Side-chain swaps in a minibinder for an S1 motif protein

The target is an S1 motif domain-containing protein from Gammaproteobacteria.

Target sequence: MNQDKVLATIKSKFDLGYIVVLESGEEAQLRVLEQKGRELEFHIAGTEEKLYGQQILVYITYRDERYCSVSQFSPAEREEREGLEKKKKYARETCKVGGRHIVEIENDYEWGYLCSEVSGFLSGAIKKPAPLLVVGQVIEAVIIGKNKNGAPYMEVYNSSNA

Starting minibinder sequence: NKEVEIIVKLLKEAAKGKNVEENLIEAIRLLMKIGEDKISEELYKILMSYIFYLAKKFLSIEGKSKFYYEAYFG

All structures and binding effects described here are computed predictions, and none has been measured.

What happens when S65D puts aspartate in place of a serine in the binder's fourth helix?

Result: Predicted affinity falls sharply, and the starting design remains the running best. Ser65 rests against the target's Tyr109 and hydrogen-bonds to its Trp111 through both backbone and side chain. The mutant cannot be placed reliably on the target, so it is only an inference that a carboxylate substitutes poorly for the small, neutral hydroxyl.

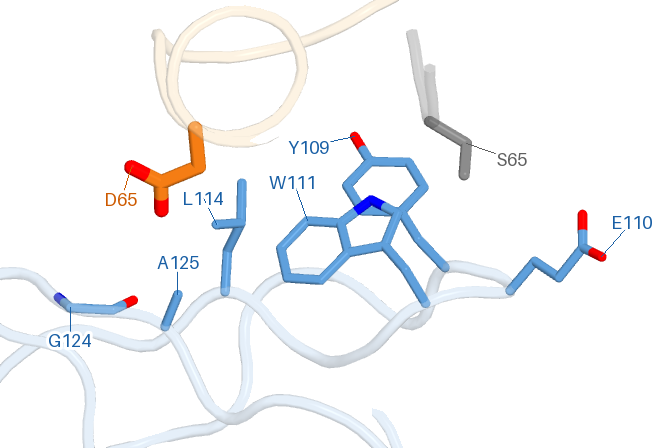
S65D laid onto the earlier design's pose, with the old side chain gray, the new one orange, and target residues including Tyr109, Glu110 and Trp111 blue. Each close-up shows one of several predicted models, with close polar atoms joined by dashes; the description keeps to bonds found in a majority of the models.

How does the binder fare with M32K in its second helix and Y50E in its third?

Result: Predicted affinity holds about level, and neither swap is kept. Lys32, like the methionine, only grazes the target's Asn149. Tyr50 lies against target Val32, whereas Glu50 meets target Ile44 and hydrogen-bonds to its backbone. Other contacts come and go across the interface, so gains may offset losses.

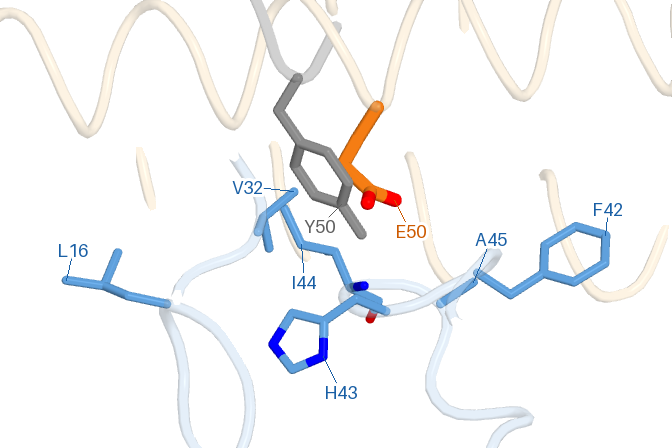
Y50E with target residues including Leu16, Val32 and Ile44.

What if the fourth helix takes S65M and Y69Q together?

Result: There is a large fall in predicted affinity, and both swaps are dropped. They remove the serine hydroxyl that bonds to target Trp111 and the tyrosine ring that leans on the same residue. No dependable bound structure emerges, and this mutant alone cannot divide the blame.

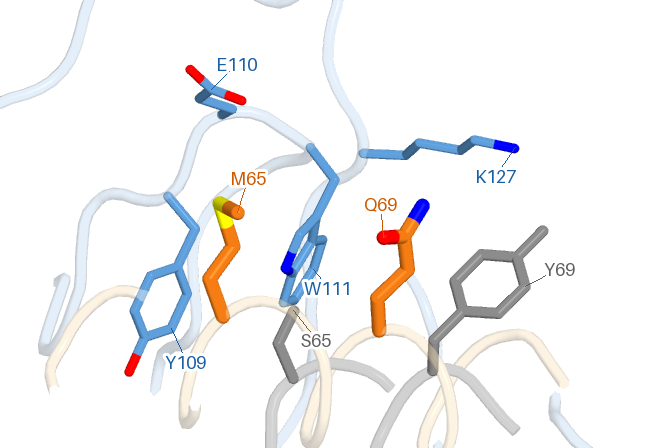
S65M and Y69Q with target Tyr109, Glu110, Trp111 and Lys127.

What does I61H, earlier in the same helix, do?

Result: Predicted affinity rises, and this mutant becomes the running best. Ile61 hardly reaches the target's Tyr109, but His61 settles against it and hydrogen-bonds to the backbone of target Asp108. A flat ring with polar nitrogens seems to suit a strand that offers both an aromatic side chain and an accessible backbone.

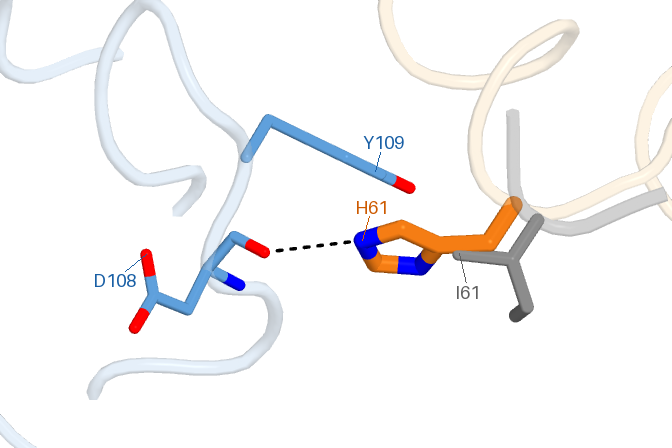
I61H with target Asp108 and Tyr109.

With His61 in place, how does F73R near the binder's C-terminus perform?

Result: Predicted affinity falls, so Phe73 stays. Its ring nestles among the target's Trp111, Lys127 and Tyr153, while Arg73 leaves them and merely brushes target Asn147. A positive charge is probably a poor match for aromatic rings flanked by a lysine. A new salt bridge from binder Lys57 to target Glu41 does not make up the difference.

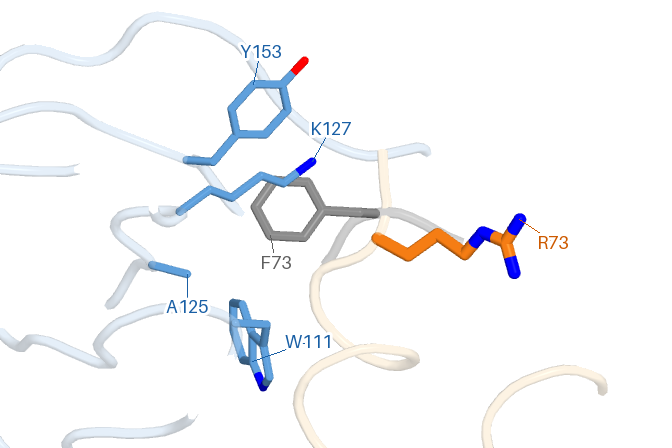
F73R with target Trp111, Ala125, Lys127 and Tyr153.

What follows when K16I trades a charge for a branched hydrocarbon in the first helix?

Result: Predicted affinity is essentially unchanged, and the swap is set aside. Lys16 only skims the target's Ile44, and Ile16 has no lasting contact, so there appears to be little to gain or lose.

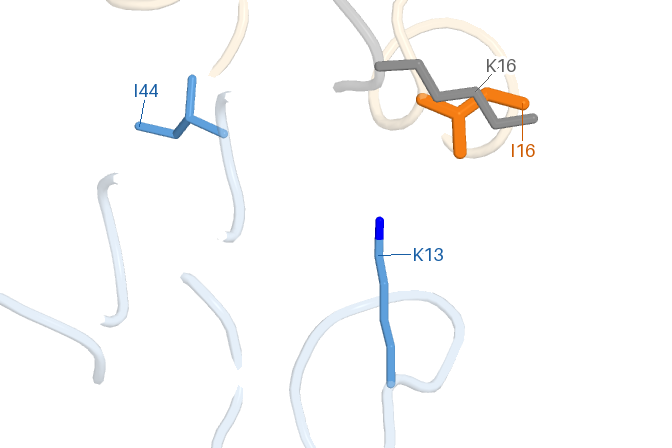
K16I with target Lys13 and Ile44.

And what of E36W, which places tryptophan in a binder loop?

Result: The mutant about matches the running best in predicted affinity and is not kept. Neither Glu36 nor Trp36 holds a contact with the target. A large hydrophobic ring presumably adds little without a surface to lie against.

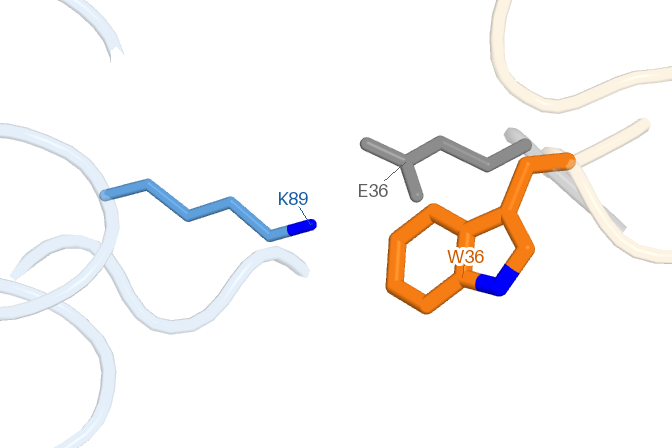
E36W with target Lys89.

How do A15I in the first helix and S65Y in the fourth work together?

Result: Predicted affinity falls steeply, and neither swap carries forward. Ala15 lightly touches the target's Ile44 and Ala45, while Ser65 bonds to target Trp111. Both swaps add bulk and could crowd the interface, but the mutant's placement is too uncertain to show whether either does.

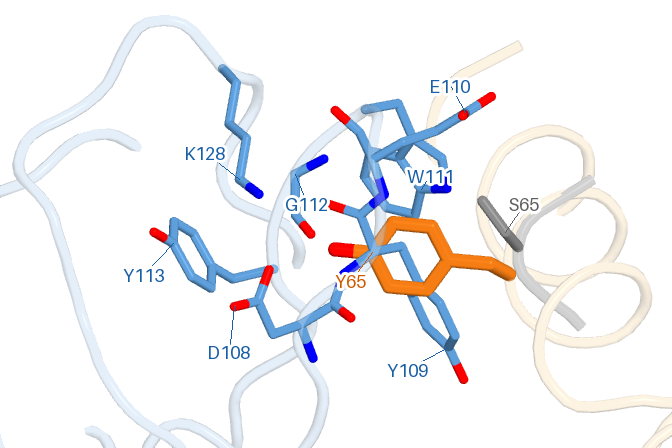
S65Y laid onto the earlier design's pose, with target residues including Tyr109, Glu110 and Trp111.

What comes of Y50F and L54F, which put a pair of phenylalanines in the third helix?

Result: Predicted affinity rises, and both swaps join His61 in the running best. Tyr50 contacts the target's Val32, and Phe50 extends that contact to Leu16 and Leu33. Phe54 reaches target Ile44, where Leu54 has no stable partner. Nearby, binder Phe58 gains target Leu40 and binder Tyr53 loses Ile44. Nonpolar rings plausibly suit this greasy surface, though neither swap can be credited alone.

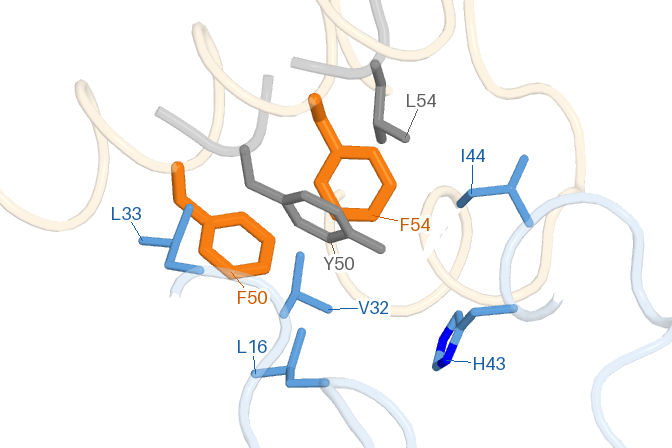
Y50F and L54F with target Leu16, Val32, Leu33, His43 and Ile44.

How does this design respond to S65N, which offers a neutral amide?

Result: Predicted affinity falls a long way, and Ser65 is retained. Asn65 hydrogen-bonds to the target's Glu110 and to the backbone of Glu110 and Trp111, but lacks serine's bond to the Trp111 side chain. The binder also shifts, and its Phe50 and Tyr53 lose target Leu33. The new bonds may come at the expense of the wider fit.

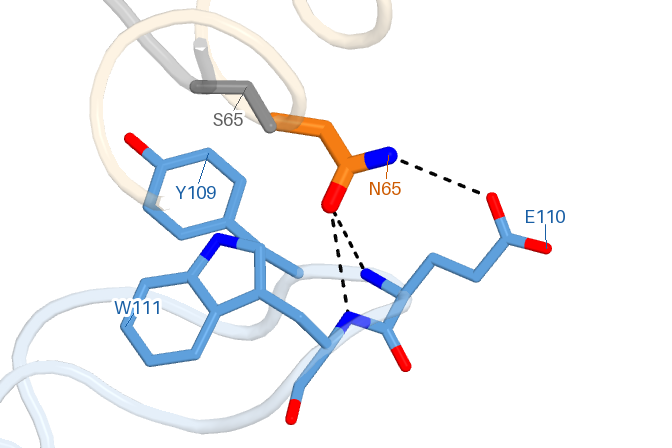
S65N with target Tyr109, Glu110 and Trp111.

What about S65E, with a longer, acidic side chain?

Result: The swap brings a fall in predicted affinity and is dropped. Glu65 lies along the target's Tyr109, Glu110 and Trp111 and bonds to the Glu110 backbone. It loses the side-chain bond to Trp111 and puts its negative charge near that of Glu110, both likely costs. The fall is milder than with the smaller asparagine, so size alone cannot explain this position.

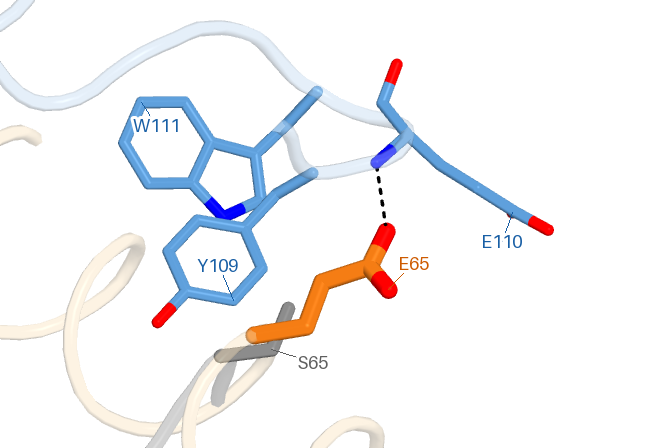
S65E with target Tyr109, Glu110 and Trp111.

Where does S65W, with its broad indole ring, leave the binder?

Result: Predicted affinity falls far below that of the running best, which stands. The mutant has no trustworthy bound arrangement to inspect. Tryptophan probably cannot reproduce serine's close fit against the target's Tyr109 and Trp111.

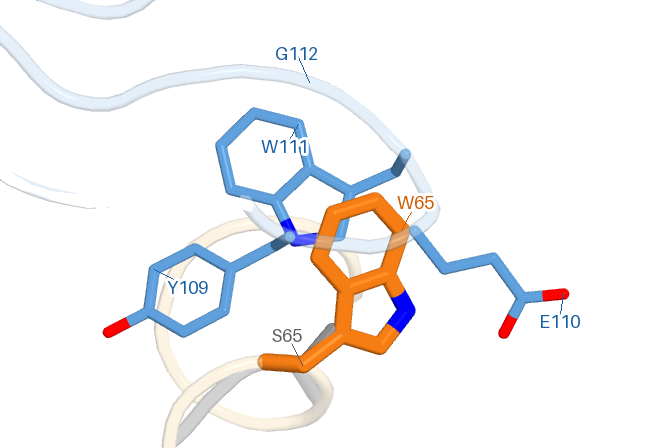
S65W laid onto the earlier design's pose, with target Tyr109, Glu110, Trp111 and Gly112.

What does S65M do when Tyr69 is left alone?

Result: Predicted affinity falls heavily, and the swap is discarded. Methionine is flexible but has no hydroxyl to offer target Trp111, and the binder again finds no well-defined position. In this design, S65M is enough to cause a large loss without Y69Q.

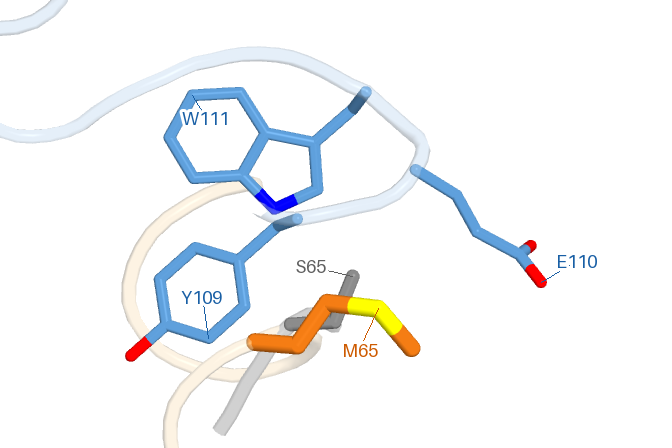
S65M with target Tyr109, Glu110 and Trp111.

What happens when A71Y replaces a methyl group in the fourth helix with a tyrosine side chain?

Result: Predicted affinity rises, making this mutant the running best. Ala71 offers only a backbone hydrogen bond to the target's Asn147. Tyr71 keeps it, hydrogen-bonds to target Asn149, and rests on Asn149 and Ala151. Binder Met32 also gains target Asn147 and Lys148, and binder Tyr72 gains target Pro152, though some other contacts lapse. A ring with a polar tip appears well matched to this partly polar stretch.

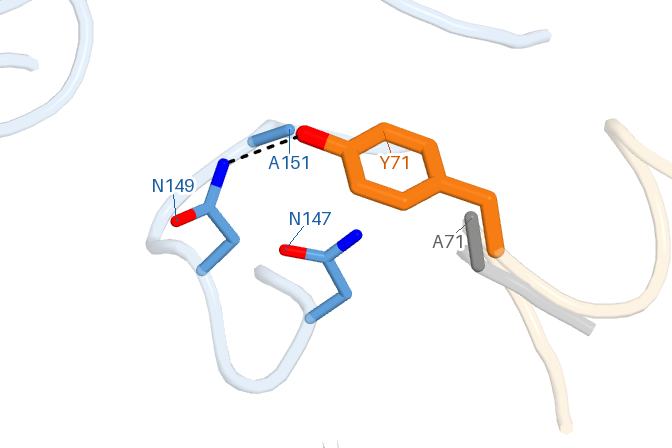
A71Y with target Asn147, Asn149 and Ala151.

With Tyr71 carried forward, how does F73H, a change to a smaller and more polar ring, compare?

Result: A large fall in predicted affinity leaves Phe73 in place. His73 still touches the target's Trp111 and Lys127 and adds a hydrogen bond to the lysine, but loses phenylalanine's contacts with Ala125 and Tyr153. Binder Met32 and Tyr69 lose contacts too. Broad nonpolar coverage seems to be worth more here than the added bond.

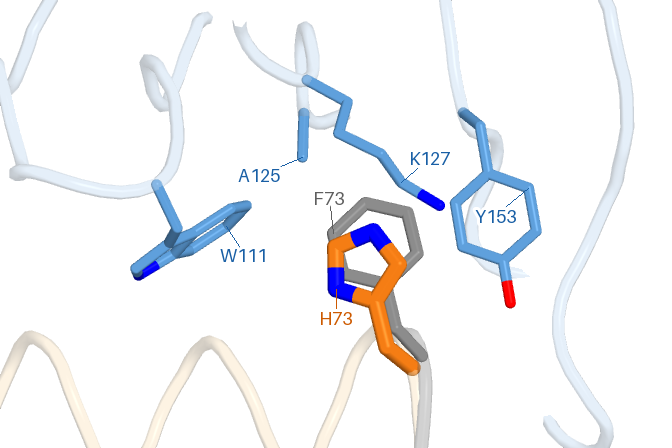
F73H with target Trp111, Ala125, Lys127 and Tyr153.

How does the same ring behave in S65H?

Result: Predicted affinity falls sharply, and the running best is unchanged. His65 sits against the target's Tyr109 and Trp111 and keeps the backbone hydrogen bond, but the side-chain bond to Trp111 is gone. Binder Met32 and Tyr44 also lose packing along target Asn147 to Asn149, suggesting that the disturbance spreads beyond the swap.

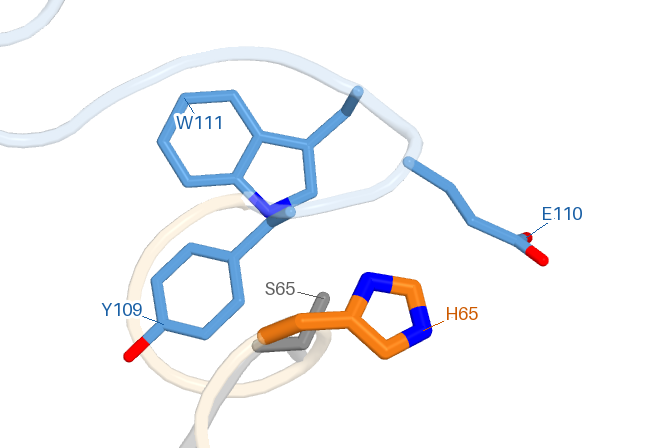
S65H with target Tyr109, Glu110 and Trp111.

What is the effect of Y68K, one turn further along the helix?

Result: Predicted affinity falls, and Tyr68 stays. Both side chains contact the target's Tyr109 and Leu114, so the local partners do not explain the difference. A slender lysine may cover them less well than a ring. Elsewhere, binder Tyr71 loses its hydrogen bond to target Asn149, and binder Met32 loses target Asn147 and Lys148.

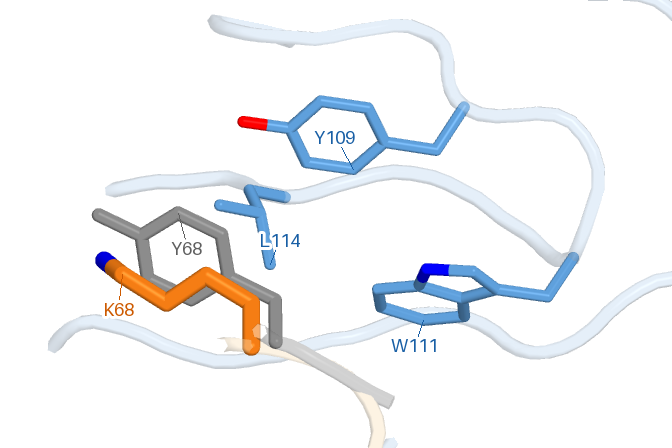
Y68K with target Tyr109, Trp111 and Leu114.

What if S65Q and F73Q introduce glutamine at both positions?

Result: Predicted affinity falls by a wide margin, and neither swap is kept. Gln65 bonds to the backbone of target Glu110 but lacks serine's side-chain bond to Trp111. Gln73 bonds to target Lys127 while giving up Trp111, Ala125 and Tyr153. Both patterns resemble earlier mutants, although their shares of this loss cannot be separated.

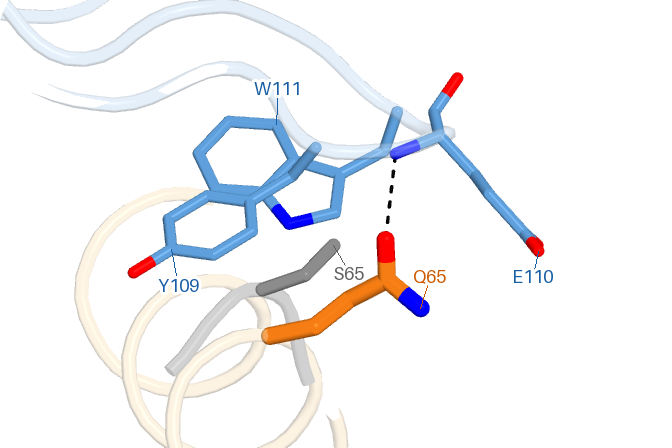
S65Q with target Tyr109, Glu110 and Trp111.

The best design overall carries Y50F, L54F, I61H and A71Y. Its predicted affinity is far above that of the starting design, and its interface is modelled with confidence.

Final sequence: NKEVEIIVKLLKEAAKGKNVEENLIEAIRLLMKIGEDKISEELYKILMSFIFYFAKKFLSHEGKSKFYYEYYFG

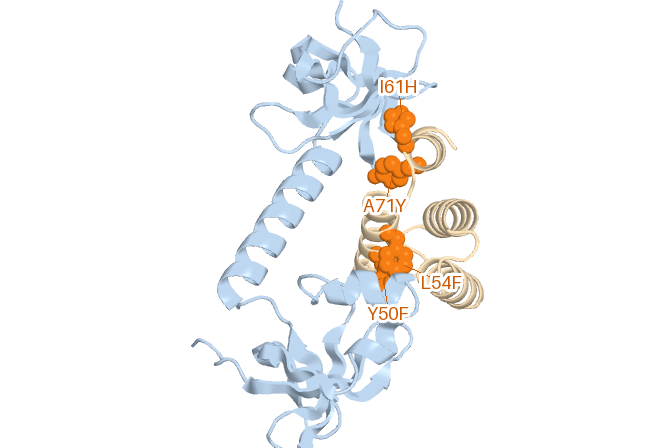
The whole final complex, with the target pale blue, the binder pale orange, and the side chains that differ from the start as orange spheres.

Against this target, the predictions favor a fourth helix that presents aromatic side chains around a serine at position 65. Every replacement tried for Ser65 lowers predicted affinity, probably because none reproduces its compact hydrogen bonding to target Trp111. Histidine suits position 61, beside target Asp108 and Tyr109, and tyrosine suits position 71, beside target Asn149 and Ala151. Tyr68 is preferred to lysine, and Phe73 to arginine or histidine. Binder Tyr69 and Tyr72 also line this face, though neither is tested alone.

On the third helix, the predictions favor Phe50 and Phe54 as a pair near the target's hydrophobic patch, although of the two only Phe50 keeps a clear contact in the final model, with target Leu16 and Val32. Binder Tyr53 and Phe58 cover target Leu33, Leu40 and Ile44. Salt bridges from binder Lys12 to target Asp15 and from binder Glu41 to target Lys89 persist, with their importance untested. The changes to avoid are replacing Ser65, making position 73 polar and putting lysine at position 68, while added hydrophobic bulk at outlying positions 16 and 36 brings no predicted benefit.